# An antibody Fv against a Blautia protein

Our starting design was an antibody Fv, and its target was a phosphomevalonate dehydratase small subunit-like domain-containing protein from Blautia.

Target, possibly a single domain of that protein: MTAFSVVEGSAFAEVLKEERGLSFWGGVDAQTGCVIDQRSKLCGQSLTGKILCMPQSKGSCSSTGILLEMIRVGIAPSGFILCKAEGILAMGAVIGQELYGVDVPVYTVERENYDRIQDHQIMKMKQGKIYVFEKGEEL

Starting Fv: VH: QVQLVESGPGRVKPSQTLSLTCTVSGDSINFLQGQFNWIRQPAGKELEWIGRIIAGGITVYNPSLKSRVTISVDRSKNEFSLTLNSVTAADTAVYFCGRLTYSGDDGYWGQGTLVTVSS VL: AIQMTQSPSTLSASVGDRVTITCRASQDIAGFLAWYQQKPGKAPKLLIYDADKLESGVPTRFSGSGSGTEFTLTISSLQPDDFASYYCQQDFLLDTFGRGTKVEIK

This is the structural model for those sequences.
């Protein structure tokens, strides 16, 4: 499926799909990489090494710094899929690429394609495209 | 320069467990970017992929081996490991460990280690 | 599972020849294909990734092309160091290797 690269990079990981936006300020424990927002269905799950799918981020300037620190210590998501372009997460991902050489791609997709992505699928993100697989698929 | 070195016993008895370790030097194991693979090659035969570990510690295995194989990582030792249960003579091969980035460049493979399954 | 059909199985050539090796995937794998060189007793060496991208340090006489189900490795002018076995590998989700092509001196 085709996407728009807000921050280009590659990722190959399990999807965690949030129905609402998450804020990395207050919604994520930056020391563990776990979701702590009690209203999220992902609460208690680790974002470390996952592709986080959400319709839009609940970003603040502090969320950029939190994401960047998580990238530095190796507990961040491996990538992001959004319905709407977002500058706060994108800035953290760009700075993380520049400072630490770590790819955390940030893509947007049309709502129709976003709705086809399911929680716990396996995803590849590469060169503005998304490839989605079921766990246990024999491709 | 990145280097990968396989280590483990050269001989394993039938029905026992084969265990190998891949030690990575010149780079740190990174759960956000790297793919860590095991492949094998029986003498005079084609390469066979065993499995990989990807971001977040998720494993993907060759379906023909899935019931017998485990791949794990120890970031503190900068190592990843292969366990293959219930081996037979068909598991005799040279075993290679390898690492790729998710962009697909910087492919590094170890020199390989021969494992013989015999009584 | 995705099957890779690699041809030819053996190829005889002389230094300076243009060599072409092909792989066909049983399903669309987009550009998720790599080419490896392997000499006897040695580990595989990556030549081409993403179907057409040259790995760092690999001579420019090697090139890859194709997408979807049809892929080609080309050596534009064969050198003495190029007599080896060559394997394609798809890495869409799982990995499947081709059976290999041995390039021999004529």
């Amino acid at each position: 499926m085709t996407a728009f690269s807000v921050v280009e990079g590659s990722a190959f990981a399990e999807v965690l799909k949030e129905e609402r936006g998450l804020s990395f300020w207050g919604g994520v424990d930056a020391q563990t990489g776990c979701v702590i927002d009690q209203r999220s269905k992902l609460c208690g799950q680790s974002l470390t090494g996952k592709i986080l799918c959400m319709p839009q981020s609940k970003g603040s300037c502090s969320s950029t710094g939190i994401l960047l620190e998580m990238i530095r210590v190796g507990i961040a998501p491996s990538g992001f899929i959004l319905c709407k372009a977002e500058g706060i997460l994108a800035m953290g991902a760009v700075i993380g690429q520049e400072l630490y050489g770590v790819d955390v791609p940030v893509y947007t997709v049309e709502r129709e394609n976003y709705d086809r992505i399911q929680d716990h699928q396996i995803m590849k993100m590469k060169q503005g495209k998304i490839y989605v697989f079921e766990k246990g698929e024999e491709l | 320069q990145v280097q990968l070195v396989e280590s483990g016993p050269g001989r394993v008895k039938p029905s026992q467990t084969l265990s190998l370790t891949c030690t990575v030097s010149g780079d740190s194991i990174n759960f956000l970017q790297g793919q860590f693979n095991w492949i094998r090659q029986p003498a005079g035969k084609e390469l066979e992929w065993i499995g990989r570990i990807i971001a977040g510690g998720i494993t993907v295995y060759n379906p023909s081996l899935k019931s017998r194989v485990t791949i794990s990582v120890d970031r503190s030792k900068n190592e990843f490991s292969l366990t293959l249960n219930s081996v037979t003579a068909a598991d005799t091969a040279v075993y290679f460990c390898g690492r790729l980035t998710y962009s697909g460049d910087d492919g590094y493979w170890g020199q390989g280690t021969l494992v013989t399954v015999s009584s | 599972a995705i099957q890779m059909t690699q041809s030819p199985s053996t190829l005889s050539a002389s230094v300076g020849d243009r060599v072409t090796i092909t792989c066909r995937a049983s399903q669309d794998i987009a550009g998720f294909l790599a080419w490896y060189q392997q000499k006897p007793g040695k580990a595989p060496k990556l030549l081409i990734y993403d179907a057409d991208k040259l790995e760092s340090g690999v001579p420019t006489r090697f090139s890859g092309s194709g997408s979807g189900t049809e892929f080609t490795l080309t050596i534009s002018s064969l050198q003495p160091d190029d007599f080896a076995s060559y394997y394609c590998q798809q890495d869409f989700l799982l990995d499947t290797f081709g059976r290999g092509t041995k390039v021999e001196i004529k």

Every structure and binding outcome here was computed, not measured. Binder residues carry a VH or VL prefix and target residues carry none; numbering runs sequentially along each chain, without an antibody scheme.

Let's see how it sat. VH Q35, VH I54, VH Y102 and VL L93 gathered around the target's F12. VL F32 lay against K124, K126 and Y131, and VL D50 formed a salt bridge with K126. CDR-L3 also covered F133 and met the target's tail, E137 to L139, while VH L32 reached G74 and A76.

## CDR-H2 and the VL aromatics

We began with VH G56D, at a glycine that only grazed T48 and G49. This candidate was a far poorer predicted binder. The aspartate found no steady partner, and the backbone hydrogen bond between VL L94 and L139 disappeared, suggesting that the disturbance spread across the interface.

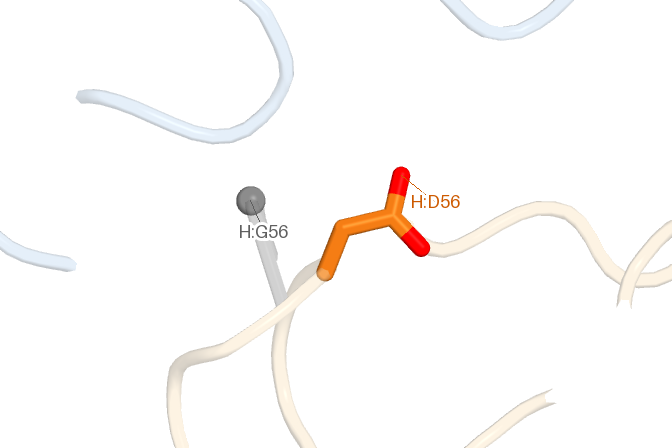
VH G56D, with the old binder laid onto the new pose and no target residue near enough to draw; close-ups show old side chains gray, new ones orange and target residues blue. Here and below, any dashes link polar atoms that lie close in one sampled model; a bond that most other predictions lack is treated as absent in the text.

VL F92L replaced a ring resting on Y131, F133 and L139. The modelled interaction was about as strong as before, so the starting design remained the current lead. Leucine kept F133 and the backbone hydrogen bond to K124, which may have been enough.

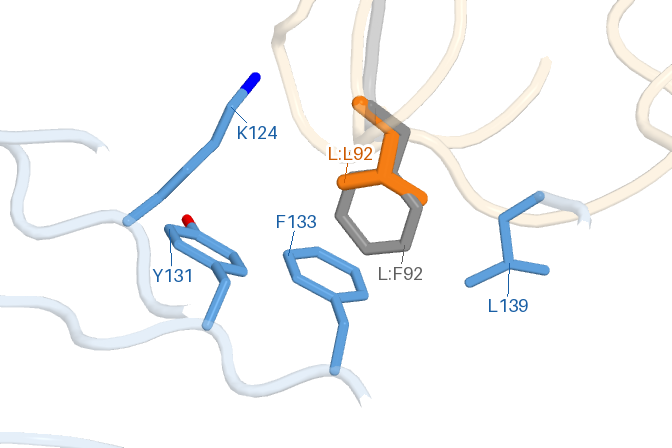
VL F92L with K124, Y131, F133 and L139.

VL F32W enlarged the ring lying against K124, K126 and Y131. The mutation was expected to hurt. Tryptophan reached M125 and K129 but left Y131, and VL F92 came off F133. Its bulk probably displaced useful packing.

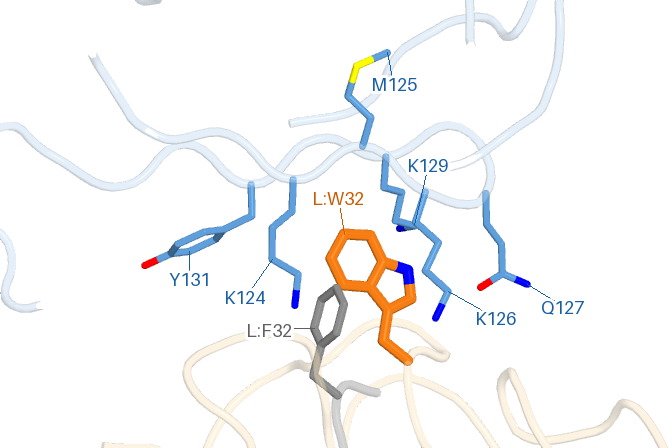
VL F32W with K124, M125, K126, K129 and Y131.

VH G56E returned to the glycine beside T48 and G49. The modelled interaction got much weaker. Glutamate made no lasting contact, and VH A55 lost G49. The loop may have needed glycine's small size or backbone freedom, although with only acids tried, charge could also have been responsible.

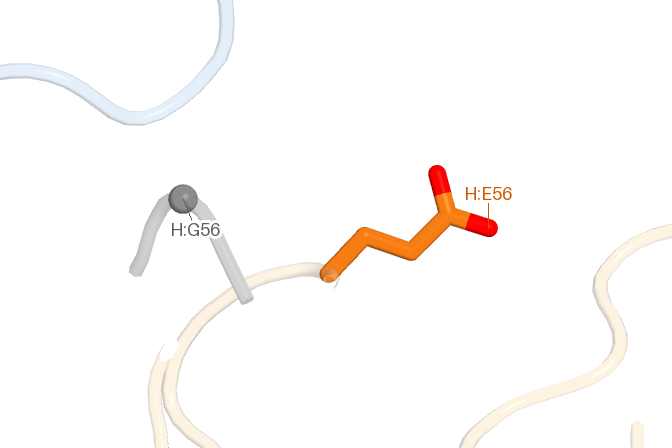
VH G56E, with the old binder laid onto the new pose and no target residue in range.

## CDR-L3 and CDR-H1

VL L93Y changed a leucine that touched F12, F133 and E137. The result was a better predicted binder, and it became the current lead. Tyrosine retained those partners and added I122, while VH L32 picked up S78. The longer, aromatic side chain likely filled this largely hydrophobic patch more completely.

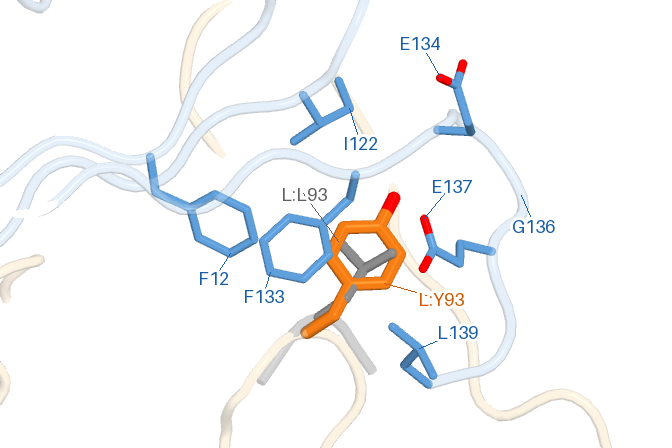
VL L93Y with F12, I122, F133 and E137.

On that background came VH G34Y, at a glycine with no steady target contact. The modelled interaction got stronger, so the current lead now carried both tyrosines. The new ring had no steady contact either. Elsewhere, VH S103 gained a hydrogen bond to S10, while some contacts faded, including VH Y102 on A11. An indirect effect on loop shape was plausible, but the contacts did not settle it.

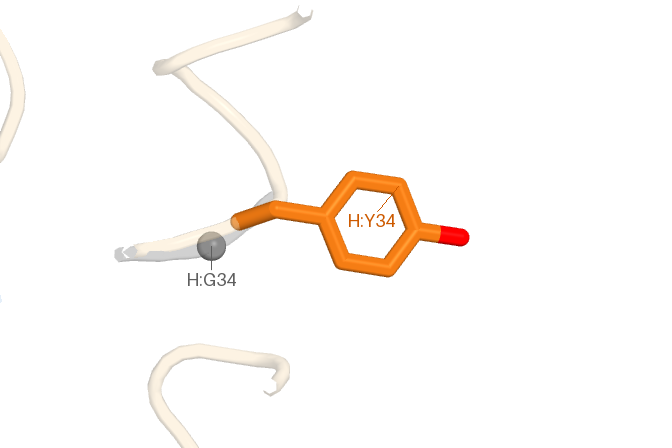
VH G34Y, with no target residue close enough to draw.

## Along CDR-H2

VH I58L moved the branch in a side chain that by then touched E14 and I122. Predicted binding hardly changed, and the mutation was not kept. Leucine held I122 and let go of E14, suggesting that the latter contact was dispensable.

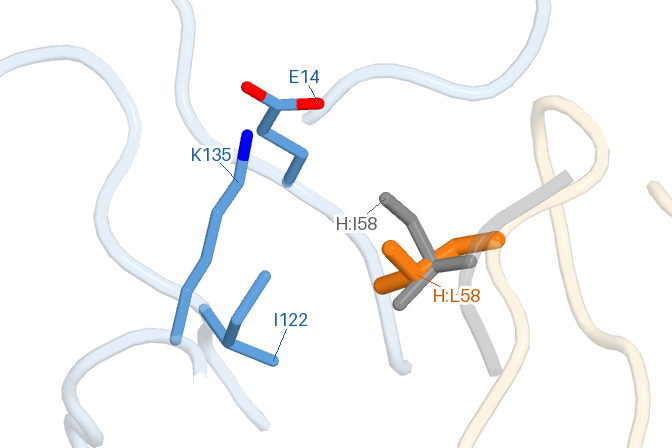
VH I58L with E14, I122 and K135.

VH A55F put a ring where alanine had rested against G49. This made a poorer predicted binder, even though phenylalanine touched both T48 and G49, and VH Y102 regained A11. The contacts did not explain the result; perhaps the ring strained a loop that lay close to the target.

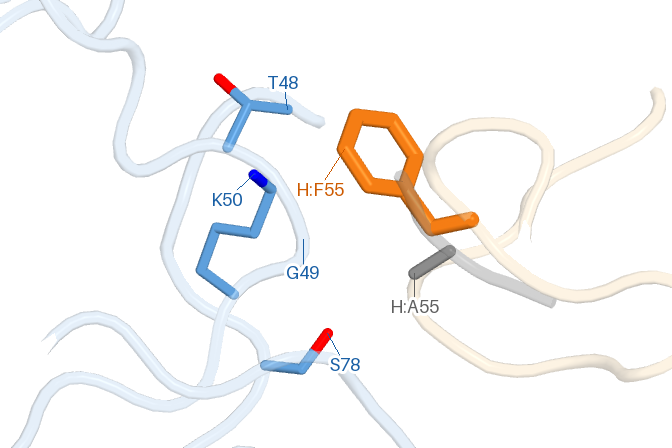
VH A55F with T48, G49, K50 and S78.

## CDR-L1 and the surface around Y131

With VL F32M, we revisited the ring on K124, K126 and Y131. It was expected neither to help nor to hurt, and phenylalanine stayed. Methionine reached the same residues. Taken with the tryptophan result, this suggested that fit mattered more here than aromaticity.

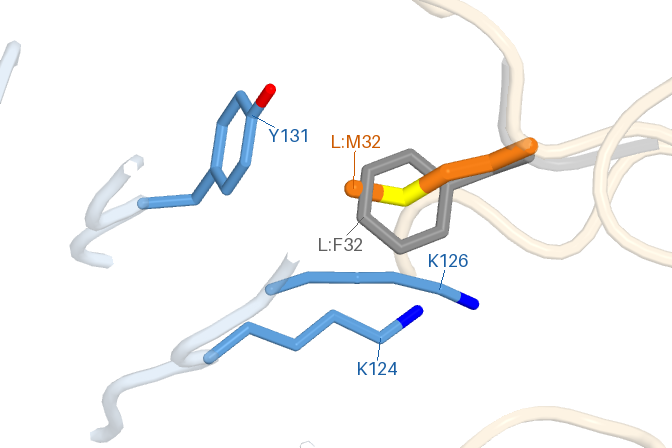
VL F32M with K124, K126 and Y131.

VL A30D introduced a charge where alanine just brushed Y131. The candidate was about level with the current lead as a predicted binder and was set aside. Aspartate did form a salt bridge with K129 and a hydrogen bond to Y131. Polar groups must shed water to pair up, and that cost may have cancelled the gain.

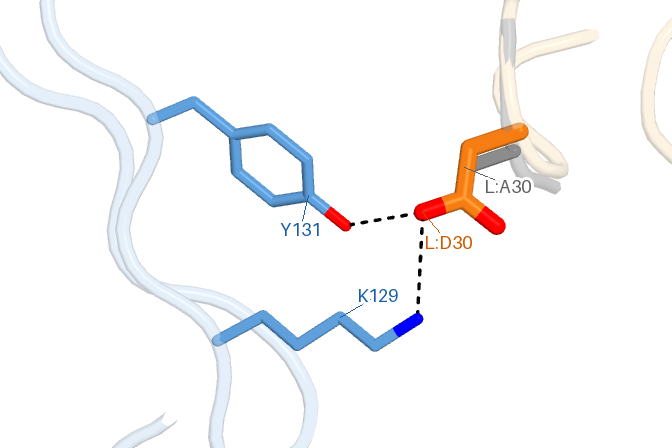
VL A30D with K129 and Y131.

Next door, VL G31N replaced a glycine that had no regular partner. The modelled interaction stayed much the same, and glycine was retained. Asparagine made a hydrogen bond to Q127, probably worth little more than one to water.

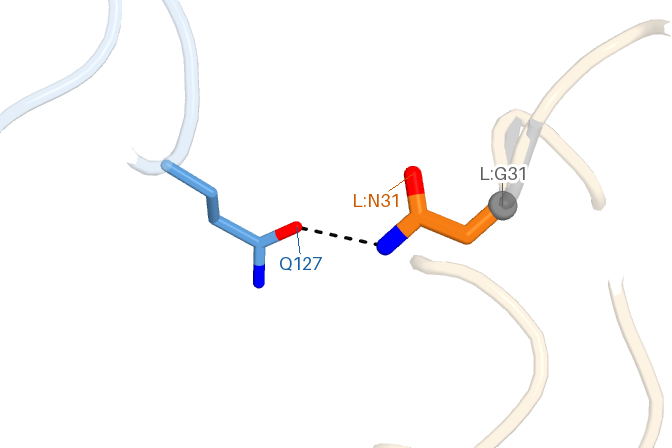
VL G31N with Q127.

## The CDR3 loops and CDR-L2

VH L100A trimmed a CDR-H3 leucine that did not steadily touch the target. Predicted binding was essentially unchanged, and the current lead stood. Alanine made no lasting contact either, so the extra bulk apparently did little for the interface.

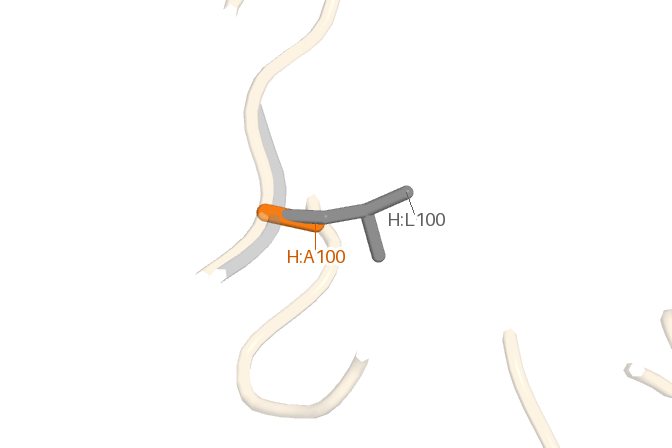
VH L100A, with no target residue in range.

VL Y93V shortened the side chain spanning F12, I122, F133 and E137. Out came a far poorer predicted binder. Valine touched F12, F133 and L139 but missed I122 and E137, and VH R52 lost a contact it had acquired with F12. Valine was probably too short to bridge the patch.

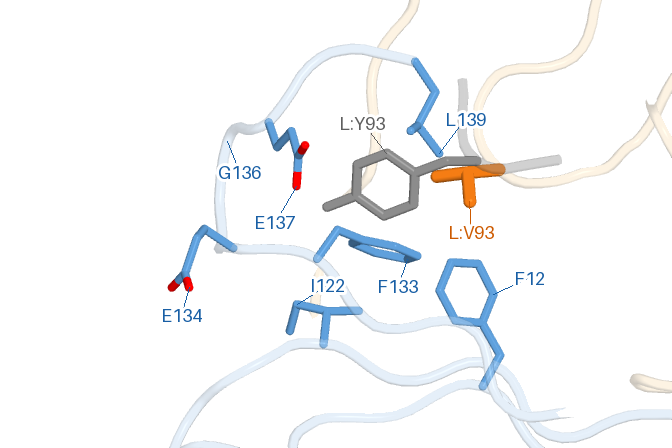
VL Y93V with F12, I122, F133, E137 and L139.

VL Y93I put isoleucine in place of that same tyrosine. The modelled interaction got weaker, though less severely than with valine. Isoleucine met F12, K124, F133 and L139, again missing I122 and E137. Hydrophobicity alone seemed unable to replace tyrosine's reach and shape.

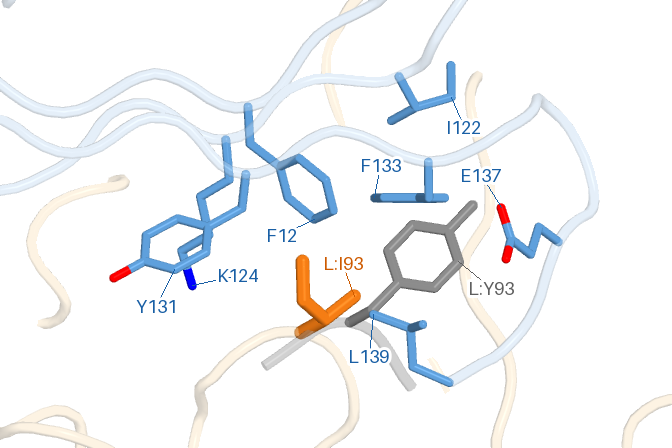
VL Y93I with F12, I122, K124, F133, E137 and L139.

In CDR-L2, VL D50S removed the acid that leaned on K126 and formed a salt bridge with it. No real effect on binding was predicted, and aspartate stayed. Serine formed a hydrogen bond to the same lysine, which may have made up for the lost charge pair.

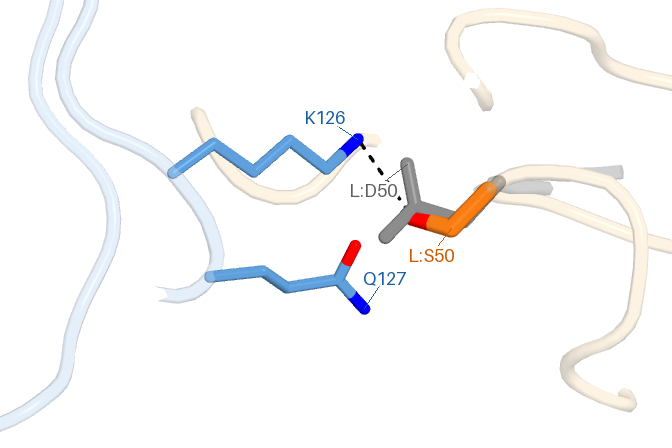
VL D50S with K126 and Q127.

VH S103T added a methyl group to a serine that hydrogen-bonded to S10 and had a backbone hydrogen bond with K126. This gave a comparable predicted binder, which was not carried forward. Threonine preserved both bonds, and its methyl apparently added nothing useful.

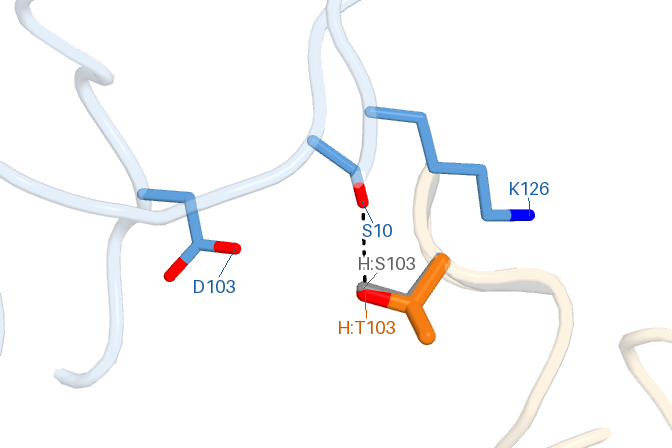
VH S103T with S10, D103 and K126.

VL F92G removed the side chain lying on Y131, F133 and L139. This mutation was expected to hurt. The backbone bond to K124 survived, but the packing vanished, and VL Y93 slipped off I122 and E137. Since leucine had been tolerated, a hydrophobic side chain here probably served both to cover F133 and to steady its neighbour.

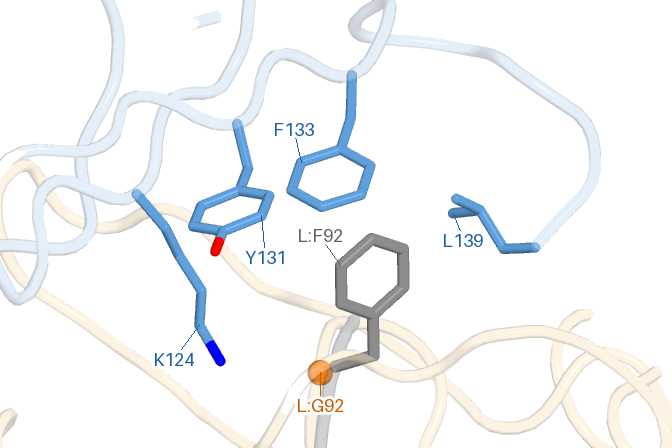
VL F92G with K124, Y131, F133 and L139.

## The interface as a whole

The best design overall combined VL L93Y with VH G34Y. It was a better predicted binder than the start, with a confidently modelled interface.

Its sequence: VH: QVQLVESGPGRVKPSQTLSLTCTVSGDSINFLQYQFNWIRQPAGKELEWIGRIIAGGITVYNPSLKSRVTISVDRSKNEFSLTLNSVTAADTAVYFCGRLTYSGDDGYWGQGTLVTVSS VL: AIQMTQSPSTLSASVGDRVTITCRASQDIAGFLAWYQQKPGKAPKLLIYDADKLESGVPTRFSGSGSGTEFTLTISSLQPDDFASYYCQQDFYLDTFGRGTKVEIK

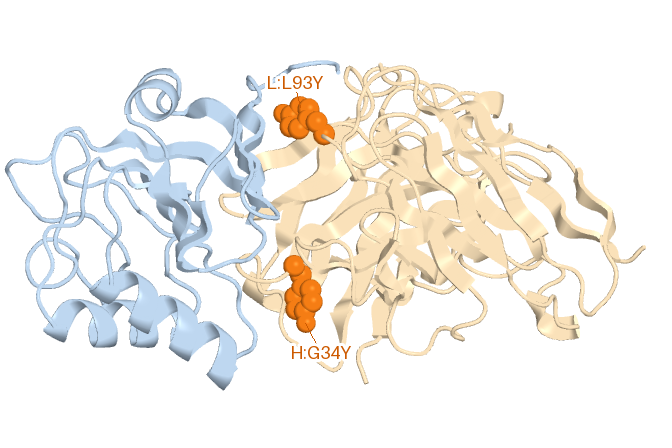
The whole final complex, with the target pale blue, the binder pale orange and the side chains that differ from the start as orange spheres.

So what did this target want? The predictions favored covering the patch of F12, I122 and F133 with tyrosine at VL 93, supported by phenylalanine or leucine at VL 92. VH R52, VH I54 and VH Y102 also surrounded F12, though none was varied. Against K124, K126 and Y131, either phenylalanine or methionine suited VL 32. Tyrosine was favored over glycine at VH 34, apparently for indirect reasons.

Polar contacts offered less leverage: adding them at VL 30 or VL 31, or trading the VL 50 salt bridge for a hydrogen bond, left predicted binding about the same. The predictions favored keeping glycine at VH 56 and alanine at VH 55. They argued against phenylalanine at VH 55, tryptophan at VL 32, glycine at VL 92 and isoleucine at VL 93, and most strongly against valine at VL 93 or an acid at VH 56.